A serine at the start of a helix marked one end of the binding site on this target, an acyl carrier protein from Acidobacteriota. In this family, that serine normally bears the phosphopantetheine arm that holds acyl chains. The binder was a nanobody of 117 residues, numbered sequentially here and not by an antibody scheme. Every structure and binding effect below came from computation, not from experiment.

Target sequence: MSNQELTERVRGIIAASQHLAPEKVTADSTFEELGIDSLDGINILFAVESEFNINIPDDAAQSIRSVRDVVDGIAKLLDQGQEGQAALRA

Starting nanobody: QVQLAESGGGLVQPGGSLRLSCSASGGSSRIAIMGWYRQAPGKQRELVASIIVRWDNSTNYADSVKGRFTISRDNVEKRVYLEMNNLKPEDTAVYYCNAQGQYSEYWGQGTQVTVSS

Co-folded model of the target and the binder:
Amino acid sequence: MSNQELTERVRGIIAASQHLAPEKVTADSTFEELGIDSLDGINILFAVESEFNINIPDDAAQSIRSVRDVVDGIAKLLDQGQEGQAALRA
Amino acid sequence: QVQLAESGGGLVQPGGSLRLSCSASGGSSRIAIMGWYRQAPGKQRELVASIIVRWDNSTNYADSVKGRFTISRDNVEKRVYLEMNNLKPEDTAVYYCNAQGQYSEYWGQGTQVTVSS
């Protein structure tokens, strides 16, 4: 999955969760700017984990402050899975 | 499954202090909120304090304990503490650790806190 595709899916999840038009959720939007409170942030993390079938480490979750932070975190986790698969086939 | 282990309860005189501890084990990476509830005989279980451990450590307190109780967490592990100061007879209850994930809620076995002369 390309980084652009991942970004678009994450933006969609956040926009749906927060009842925002997708155009208002940009890749560099901060959760503070979007009015996302602590409980909303947790629900977004749960939605992202379910969508991508991943487990975000707690230290990574605590570092998230923006849409880009979420995208970068997911990309790293998916890339680690791809590296493991490549190593097994090699 | 998540397992919660509480400690630190006991008997204390009015005005005294106690510190409760709760450790979560067995897959705690998805727990988002931890906290303490209490139940006195003949009363409903009520929230005492909670902390959003998986996000920004935002805390919430019952009005009856504000300024006297402090919830905190270990920086590394899923462990929370309740520091209880200036204890009153009305604080006498069984205190339960609680942990909440997306689709799950876990309770400890409870620890007795008794405030009496």
């Amino acid at each position: 999955m390309s980084n652009q595709e991942l970004t678009e899916r994450v933006r969609g999840i956040i926009a749906a969760s927060q009842h925002l038009a997708p155009e208002k959720v940009t890749a560099d939007s901060t959760f503070e700017e979007l009015g996302i409170d602590s409980l909303d942030g947790i629900n977004i993390l749960f939605a992202v984990e379910s969508e991508f079938n991943i487990n975000i480490p707690d230290d990574a979750a605590q570092s998230i402050r923006s849409v880009r932070d979420v995208v970068d975190g997911i990309a790293k986790l998916l890339d680690q899975g791809q590296e493991g698969q490549a190593a097994l086939r090699a | 499954q998540v397992q919660l282990a509480e400690s630190g309860g006991g008997l204390v005189q009015p005005g005294g202090s106690l510190r409760l501890s709760c450790s979560a084990s067995g897959g705690s990476s998805r727990i988002a909120i931890m906290g303490w509830y209490r139940q006195a005989p003949g009363k409903q279980r009520e929230l005492v304090a909670s902390i959003i451990v998986r996000w920004d450590n935002s805390t919430n307190y019952a009005d009856s304990v504000k300024g006297r109780f402090t919830i905190s967490r270990d920086n590394v592990e899923k462990r929370v503490y309740l520091e209880m100061n200036n204890l009153k007879p009305e604080d006498t209850a069984v205190y339960y650790c609680n942990a909440q994930g997306q689709y799950s809620e876990y309770w400890g076995q409870g620890t007795q806190v008794t405030v009496s002369s």

From that serine, S38, the target's helix ran through I42, L45 and F46 to the acidic E49, and a following loop carried I56, D58, A61 and Q62. The nanobody met this surface mainly with CDR2, where W55 lay among hydrophobic side chains, while CDR1 and CDR3 added contacts. This design was the initial running best, against which steps were compared.

The first step changed R to P at position 54 in CDR2. The arginine had formed salt bridges with the target's E49 and D58 and a hydrogen bond to the backbone of its I56. The variant came out behind in the prediction and had no reliable pose. Proline could replace none of these bonds and may also have distorted the loop.

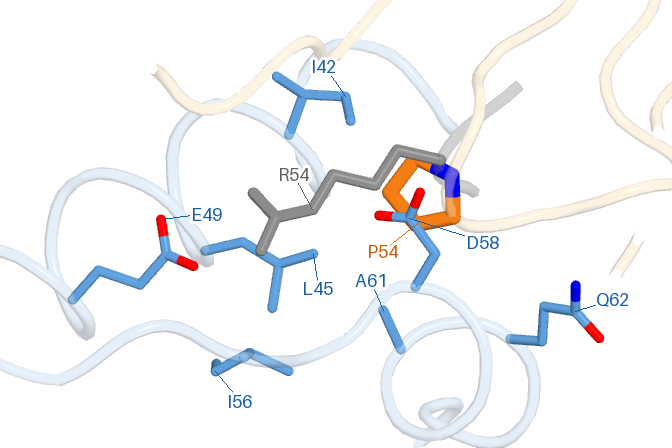
R to P at position 54 near the target's E49, I56 and D58, with the old side chain gray, the new one orange and target residues blue. These views use one predicted model apiece and draw its polar contacts as dashes; only those that persist from model to model count as bonds in the text.

The second step combined R to N at position 54 with Q to V at position 102, a CDR3 residue that had rested against the target's F46. With both mutations, binding was predicted to be impaired, and the pose was uncertain. Asparagine was probably too short and neutral to stand in for the arginine's salt bridges, although the valine may have shared the blame.

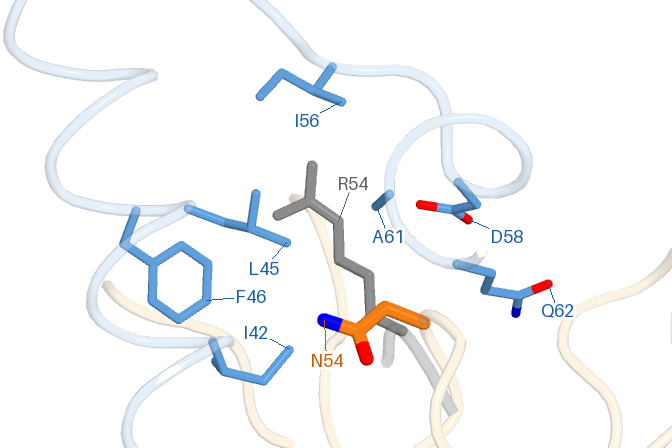
R to N at position 54, laid onto the earlier pose, near the target's I42, I56 and D58.

Next came A to G at position 32 in CDR1 and S to W at position 58 in CDR2. The alanine had touched the target's I42 and F46, and the serine had hydrogen-bonded to its S38. The result was inferior by the score, with no convincing placement. Either the lost methyl group or the added bulk could have been responsible.

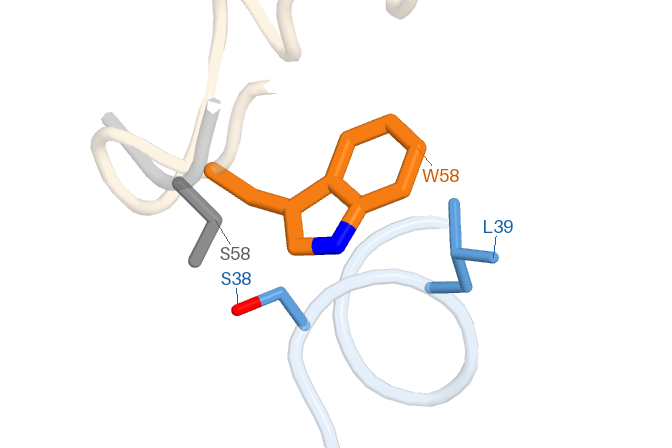
S to W at position 58 beside the target's S38 and L39.

The fourth step changed R to I at position 30, where the CDR1 arginine had paired with the target's E49. This was expected to reduce affinity. No dependable complex emerged, plausibly because a hydrophobic side chain left the glutamate without this partner.

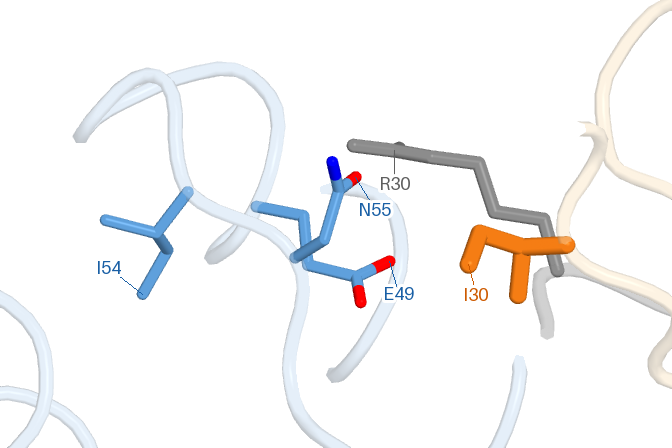
R to I at position 30 near the target's E49 and N55.

The same salt bridge was at stake with R to W at position 30. Tryptophan fell behind the running best in the prediction, and its contacts could not be assigned. Together with isoleucine, it suggested that hydrophobic bulk was no substitute for positive charge here.

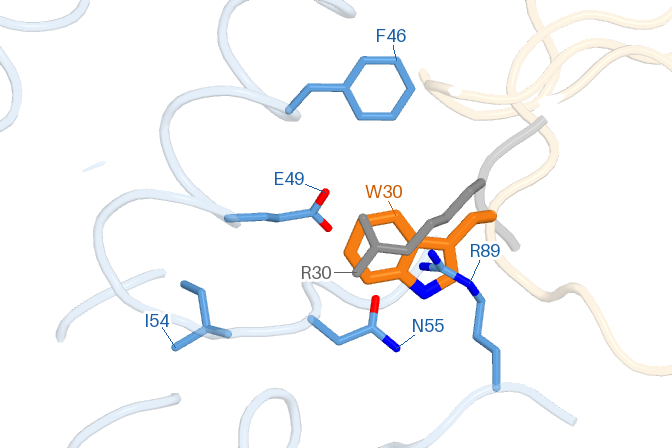
R to W at position 30 near the target's F46, E49 and N55.

The sixth step paired R to K at position 30 with D to N at position 56 in CDR2. The old residues had bonded to the target's E49 and S38, respectively. By the score the pair was inferior, and it yielded no trustworthy pose. Both mutations were conservative, and the lost contacts did not reveal which mattered.

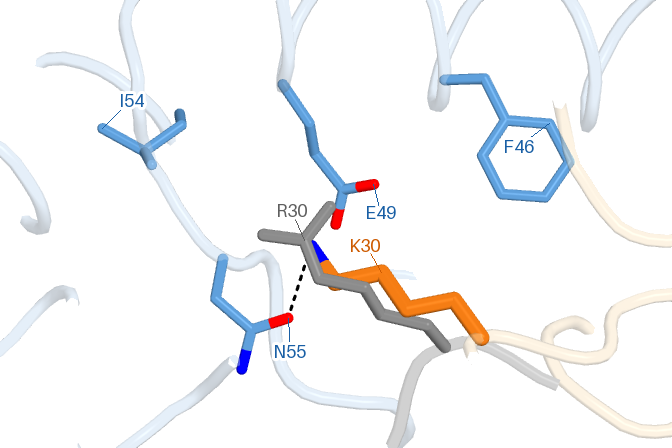
R to K at position 30 near the target's F46, E49 and N55.

S to A at position 29 altered a CDR1 residue that had only grazed the target's D58. The prediction was essentially level, so the starting design remained the running best. The alanine made no lasting contact, and the binder's W55 lost its packing against the target's I42. Position 29 appeared to contribute little.

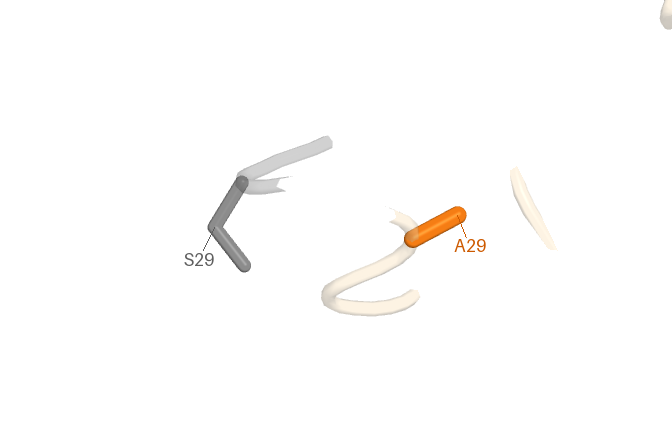
S to A at position 29, with the old binder laid onto the new pose and no target residue close enough to draw.

The eighth step introduced I to P at position 52, whose CDR2 isoleucine had lain against the target's S38 and I42. The mutation was predicted to impair binding and left the placement unresolved. Proline probably covered less of the helix and constrained the entrance to the loop.

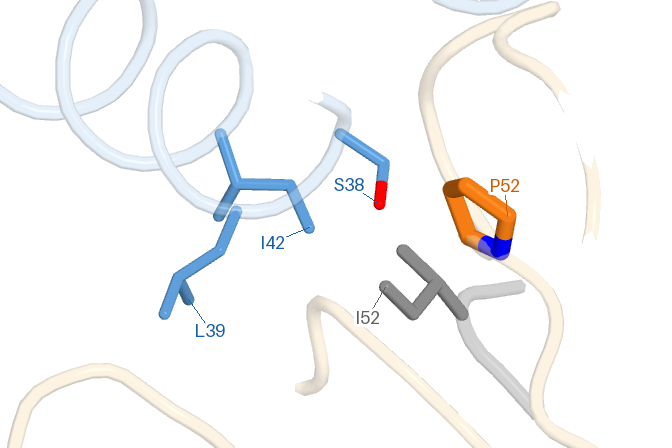
I to P at position 52 beside the target's S38, L39 and I42.

The ninth step made two CDR2 mutations, R to L at position 54 and D to F at position 56. The arginine had bonded to the target's E49, D58 and I56 backbone, and the aspartate to its S38. This variant came out far ahead in the prediction and became the running best.

The pose shifted. The binder's L54 packed against the target's I42, F46 and D58, while its F56 covered S38, G41, I42, L45 and A61. The binder's W55 left the target's F31 and S38, reached F46 and E49, and hydrogen-bonded to the I56 backbone, while the binder's V53 lost its backbone bond to the target's Q62. Three adjacent hydrophobic residues now faced a largely nonpolar surface, which likely outweighed the lost polar bonds. Neither mutation was tried alone, so the credit belonged to the pair.

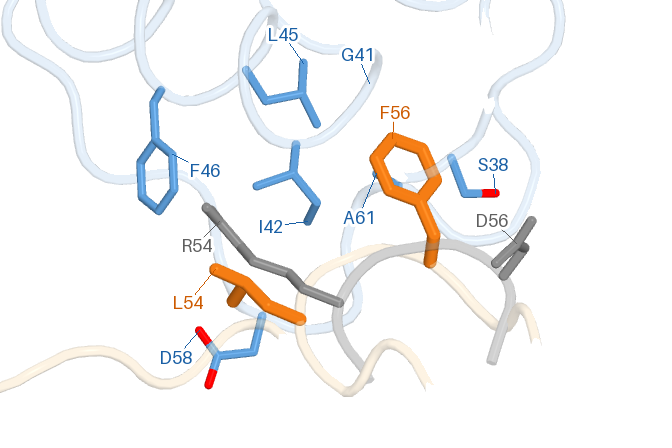
R to L at position 54 and D to F at position 56 against the target's S38, G41, I42, L45, F46, D58 and A61.

On this background, L to T at position 54 replaced the side chain lying on the target's I42, F46 and D58. A large reduction in affinity was expected, and no stable pose was found. Like proline and asparagine earlier, threonine may have been too short to offer either arginine's bonds or leucine's packing.

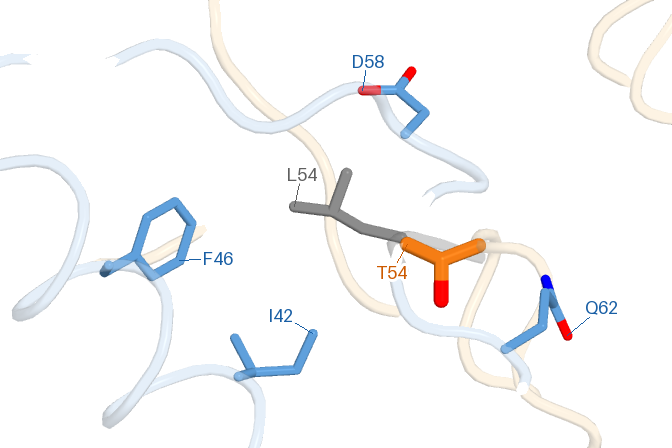
L to T at position 54, laid onto the earlier pose, near the target's I42, F46 and D58.

The eleventh step joined R to K at position 30 with S to N at position 104 in CDR3. In the shifted pose, the arginine had bridged the target's E49 and D58 and bonded to its I56 backbone, whereas the serine had no steady partner. The prediction put this variant far behind, without a credible pose. The contacts did not explain so large a drop.

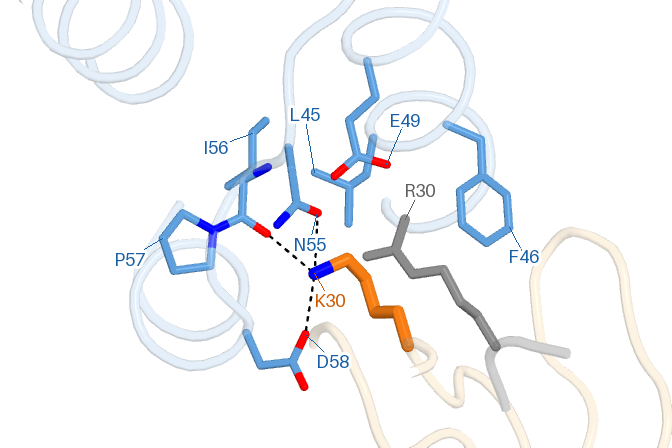
R to K at position 30 near the target's E49, N55, I56 and D58.

S to G at position 58 removed a side chain that by then only brushed the target's S38. It was predicted to improve binding and was carried into the running best. Glycine made no steady contact itself, but the neighbouring binder residue N57 gained a backbone hydrogen bond to the target's S38. Added flexibility may have let the loop settle closer.

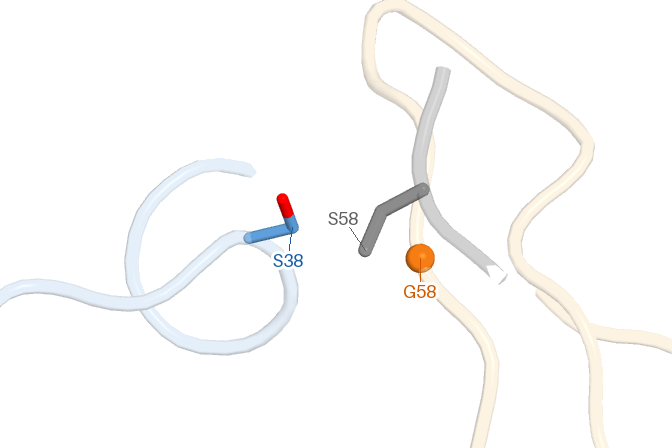
S to G at position 58 beside the target's S38.

The thirteenth step combined I to L at position 33 in CDR1 with Q to W at position 102. These residues had leaned on the target's L39 and F46, respectively. The combination proved far inferior by the score, and its placement was doubtful. The reshaped leucine or the much larger tryptophan could have upset the fit.

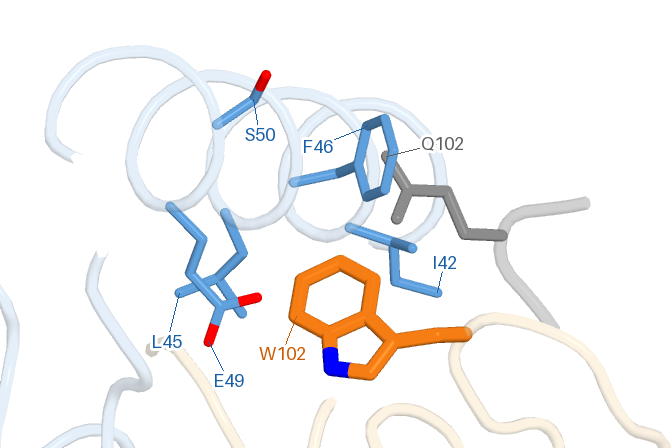
Q to W at position 102 near the target's I42, F46 and S50.

R to K at position 30 was then made alone. The arginine had bridged the target's E49 and D58 and hydrogen-bonded to its N55 and I56 backbone. Lysine was expected to enhance affinity, and this variant became the running best. It gave up D58, kept the other bonds and added packing on the target's F46, perhaps because its slimmer chain fitted beside the ring while still delivering a charge. Its earlier losses had come with second mutations and on different backgrounds, so either difference could have masked a benefit.

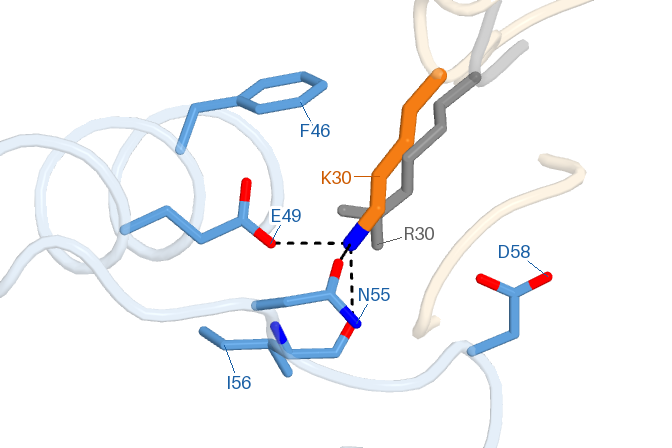
R to K at position 30 among the target's F46, E49, N55, I56 and D58.

The fifteenth step changed W to T at position 55 and F to S at position 56. The tryptophan had touched the target's I42, L45, F46, E49, I56, D58 and A61 and bonded to the backbone of I56 and P57. The phenylalanine had covered the helix from S38 to L45, along with A61. Binding was predicted to be severely impaired, and no clear pose remained. Two small polar residues presumably could not cover the surface that the rings had buried.

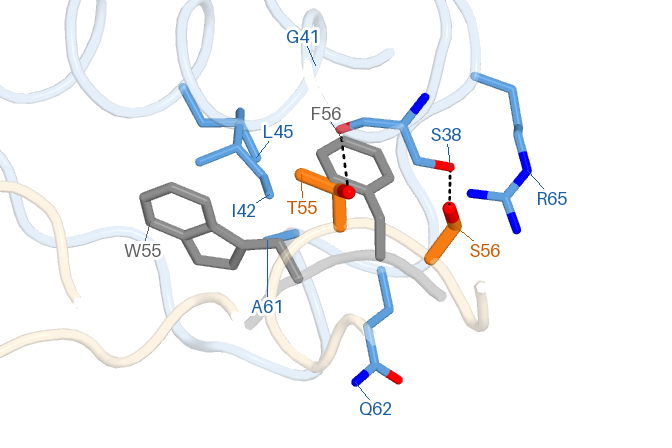
W to T at position 55 and F to S at position 56 near the target's S38, I42, L45 and A61.

Q to S at position 102 shortened the CDR3 side chain resting on the target's F46. The variant landed far behind in the prediction, with its contacts undetermined. Serine probably could not reach the ring. Since variants carrying valine or tryptophan here had also lost, albeit with other mutations, glutamine's length and slender shape may both have mattered.

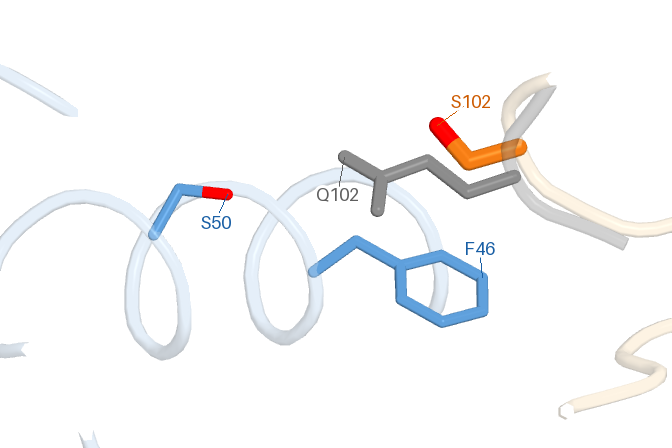
Q to S at position 102, laid onto the earlier pose, near the target's F46 and S50.

With I to S at position 52, the residue replaced was the one packed against the target's S38 and I42. Affinity was expected to fall sharply, and the binder found no reliable position. As with proline, the likely cost was lost hydrophobic cover over the helix.

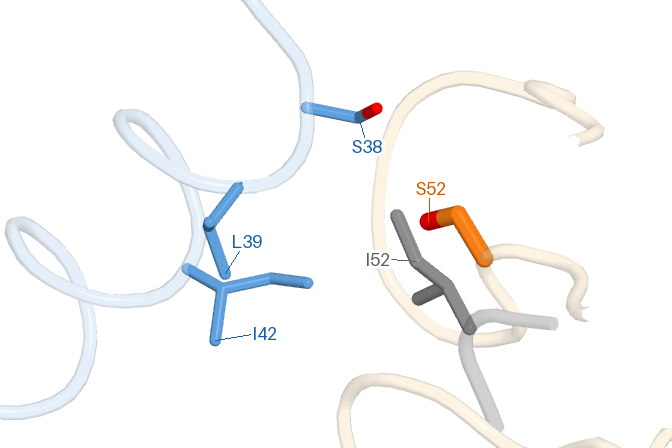
I to S at position 52 beside the target's S38, L39 and I42.

The eighteenth step coupled W to A at position 55 with Q to W at position 102. The old tryptophan had spanned the target's helix and following loop, and the glutamine had touched its F46. The score rated this variant far inferior, and no pose could be trusted. Removing the most widely connected side chain was a plausible cause, but the two mutations were not separated.

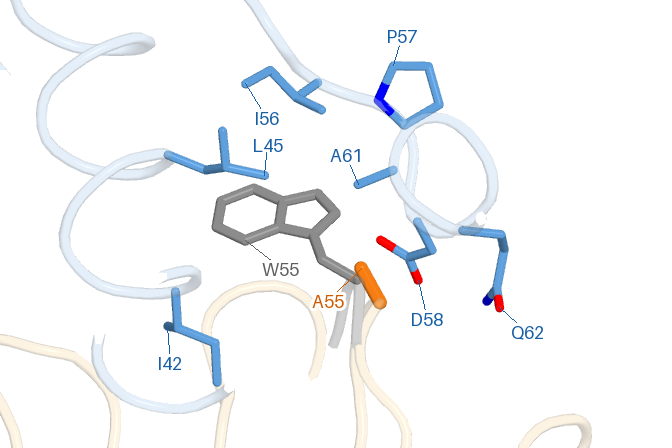
W to A at position 55, laid onto the earlier pose, near the target's I42, L45, I56 and A61.

The overall best was the design from the fourteenth step, carrying K30, L54, F56 and G58. It came out far ahead of the start in the prediction, although its modelled interface was only moderately confident.

Final nanobody: QVQLAESGGGLVQPGGSLRLSCSASGGSSKIAIMGWYRQAPGKQRELVASIIVLWFNGTNYADSVKGRFTISRDNVEKRVYLEMNNLKPEDTAVYYCNAQGQYSEYWGQGTQVTVSS

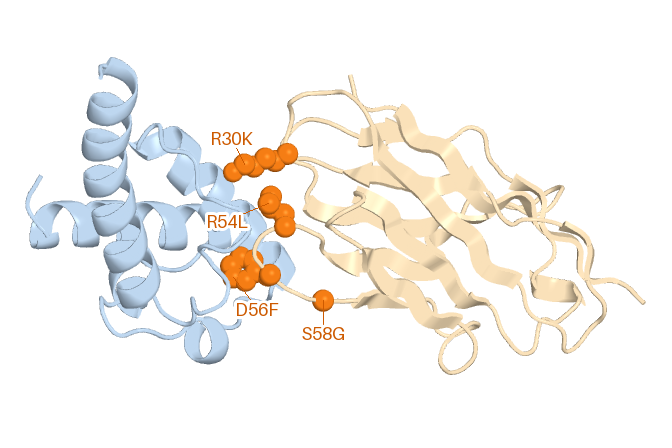
The final complex, with the target pale blue, the binder pale orange and the side chains that differ from the start as orange spheres.

The predictions favored a binder that covered the target's I42, L45, F46 and A61 with a hydrophobic CDR2: isoleucine at 52, leucine at 54 and large aromatics at 55 and 56. At the edges, they favored a positive charge at binder position 30 facing the target's E49, preferably lysine in the final pose, glutamine at 102 against the target's F46, and glycine at 58, which accompanied a backbone bond to the target's S38. Binder residues A32 and I33 added packing but were never changed alone. The changes to avoid were proline at 52 or 54, small or short polar residues in the CDR2 core, uncharged hydrophobic residues at 30 and, with less certainty about the cause, a much smaller or larger side chain at 102.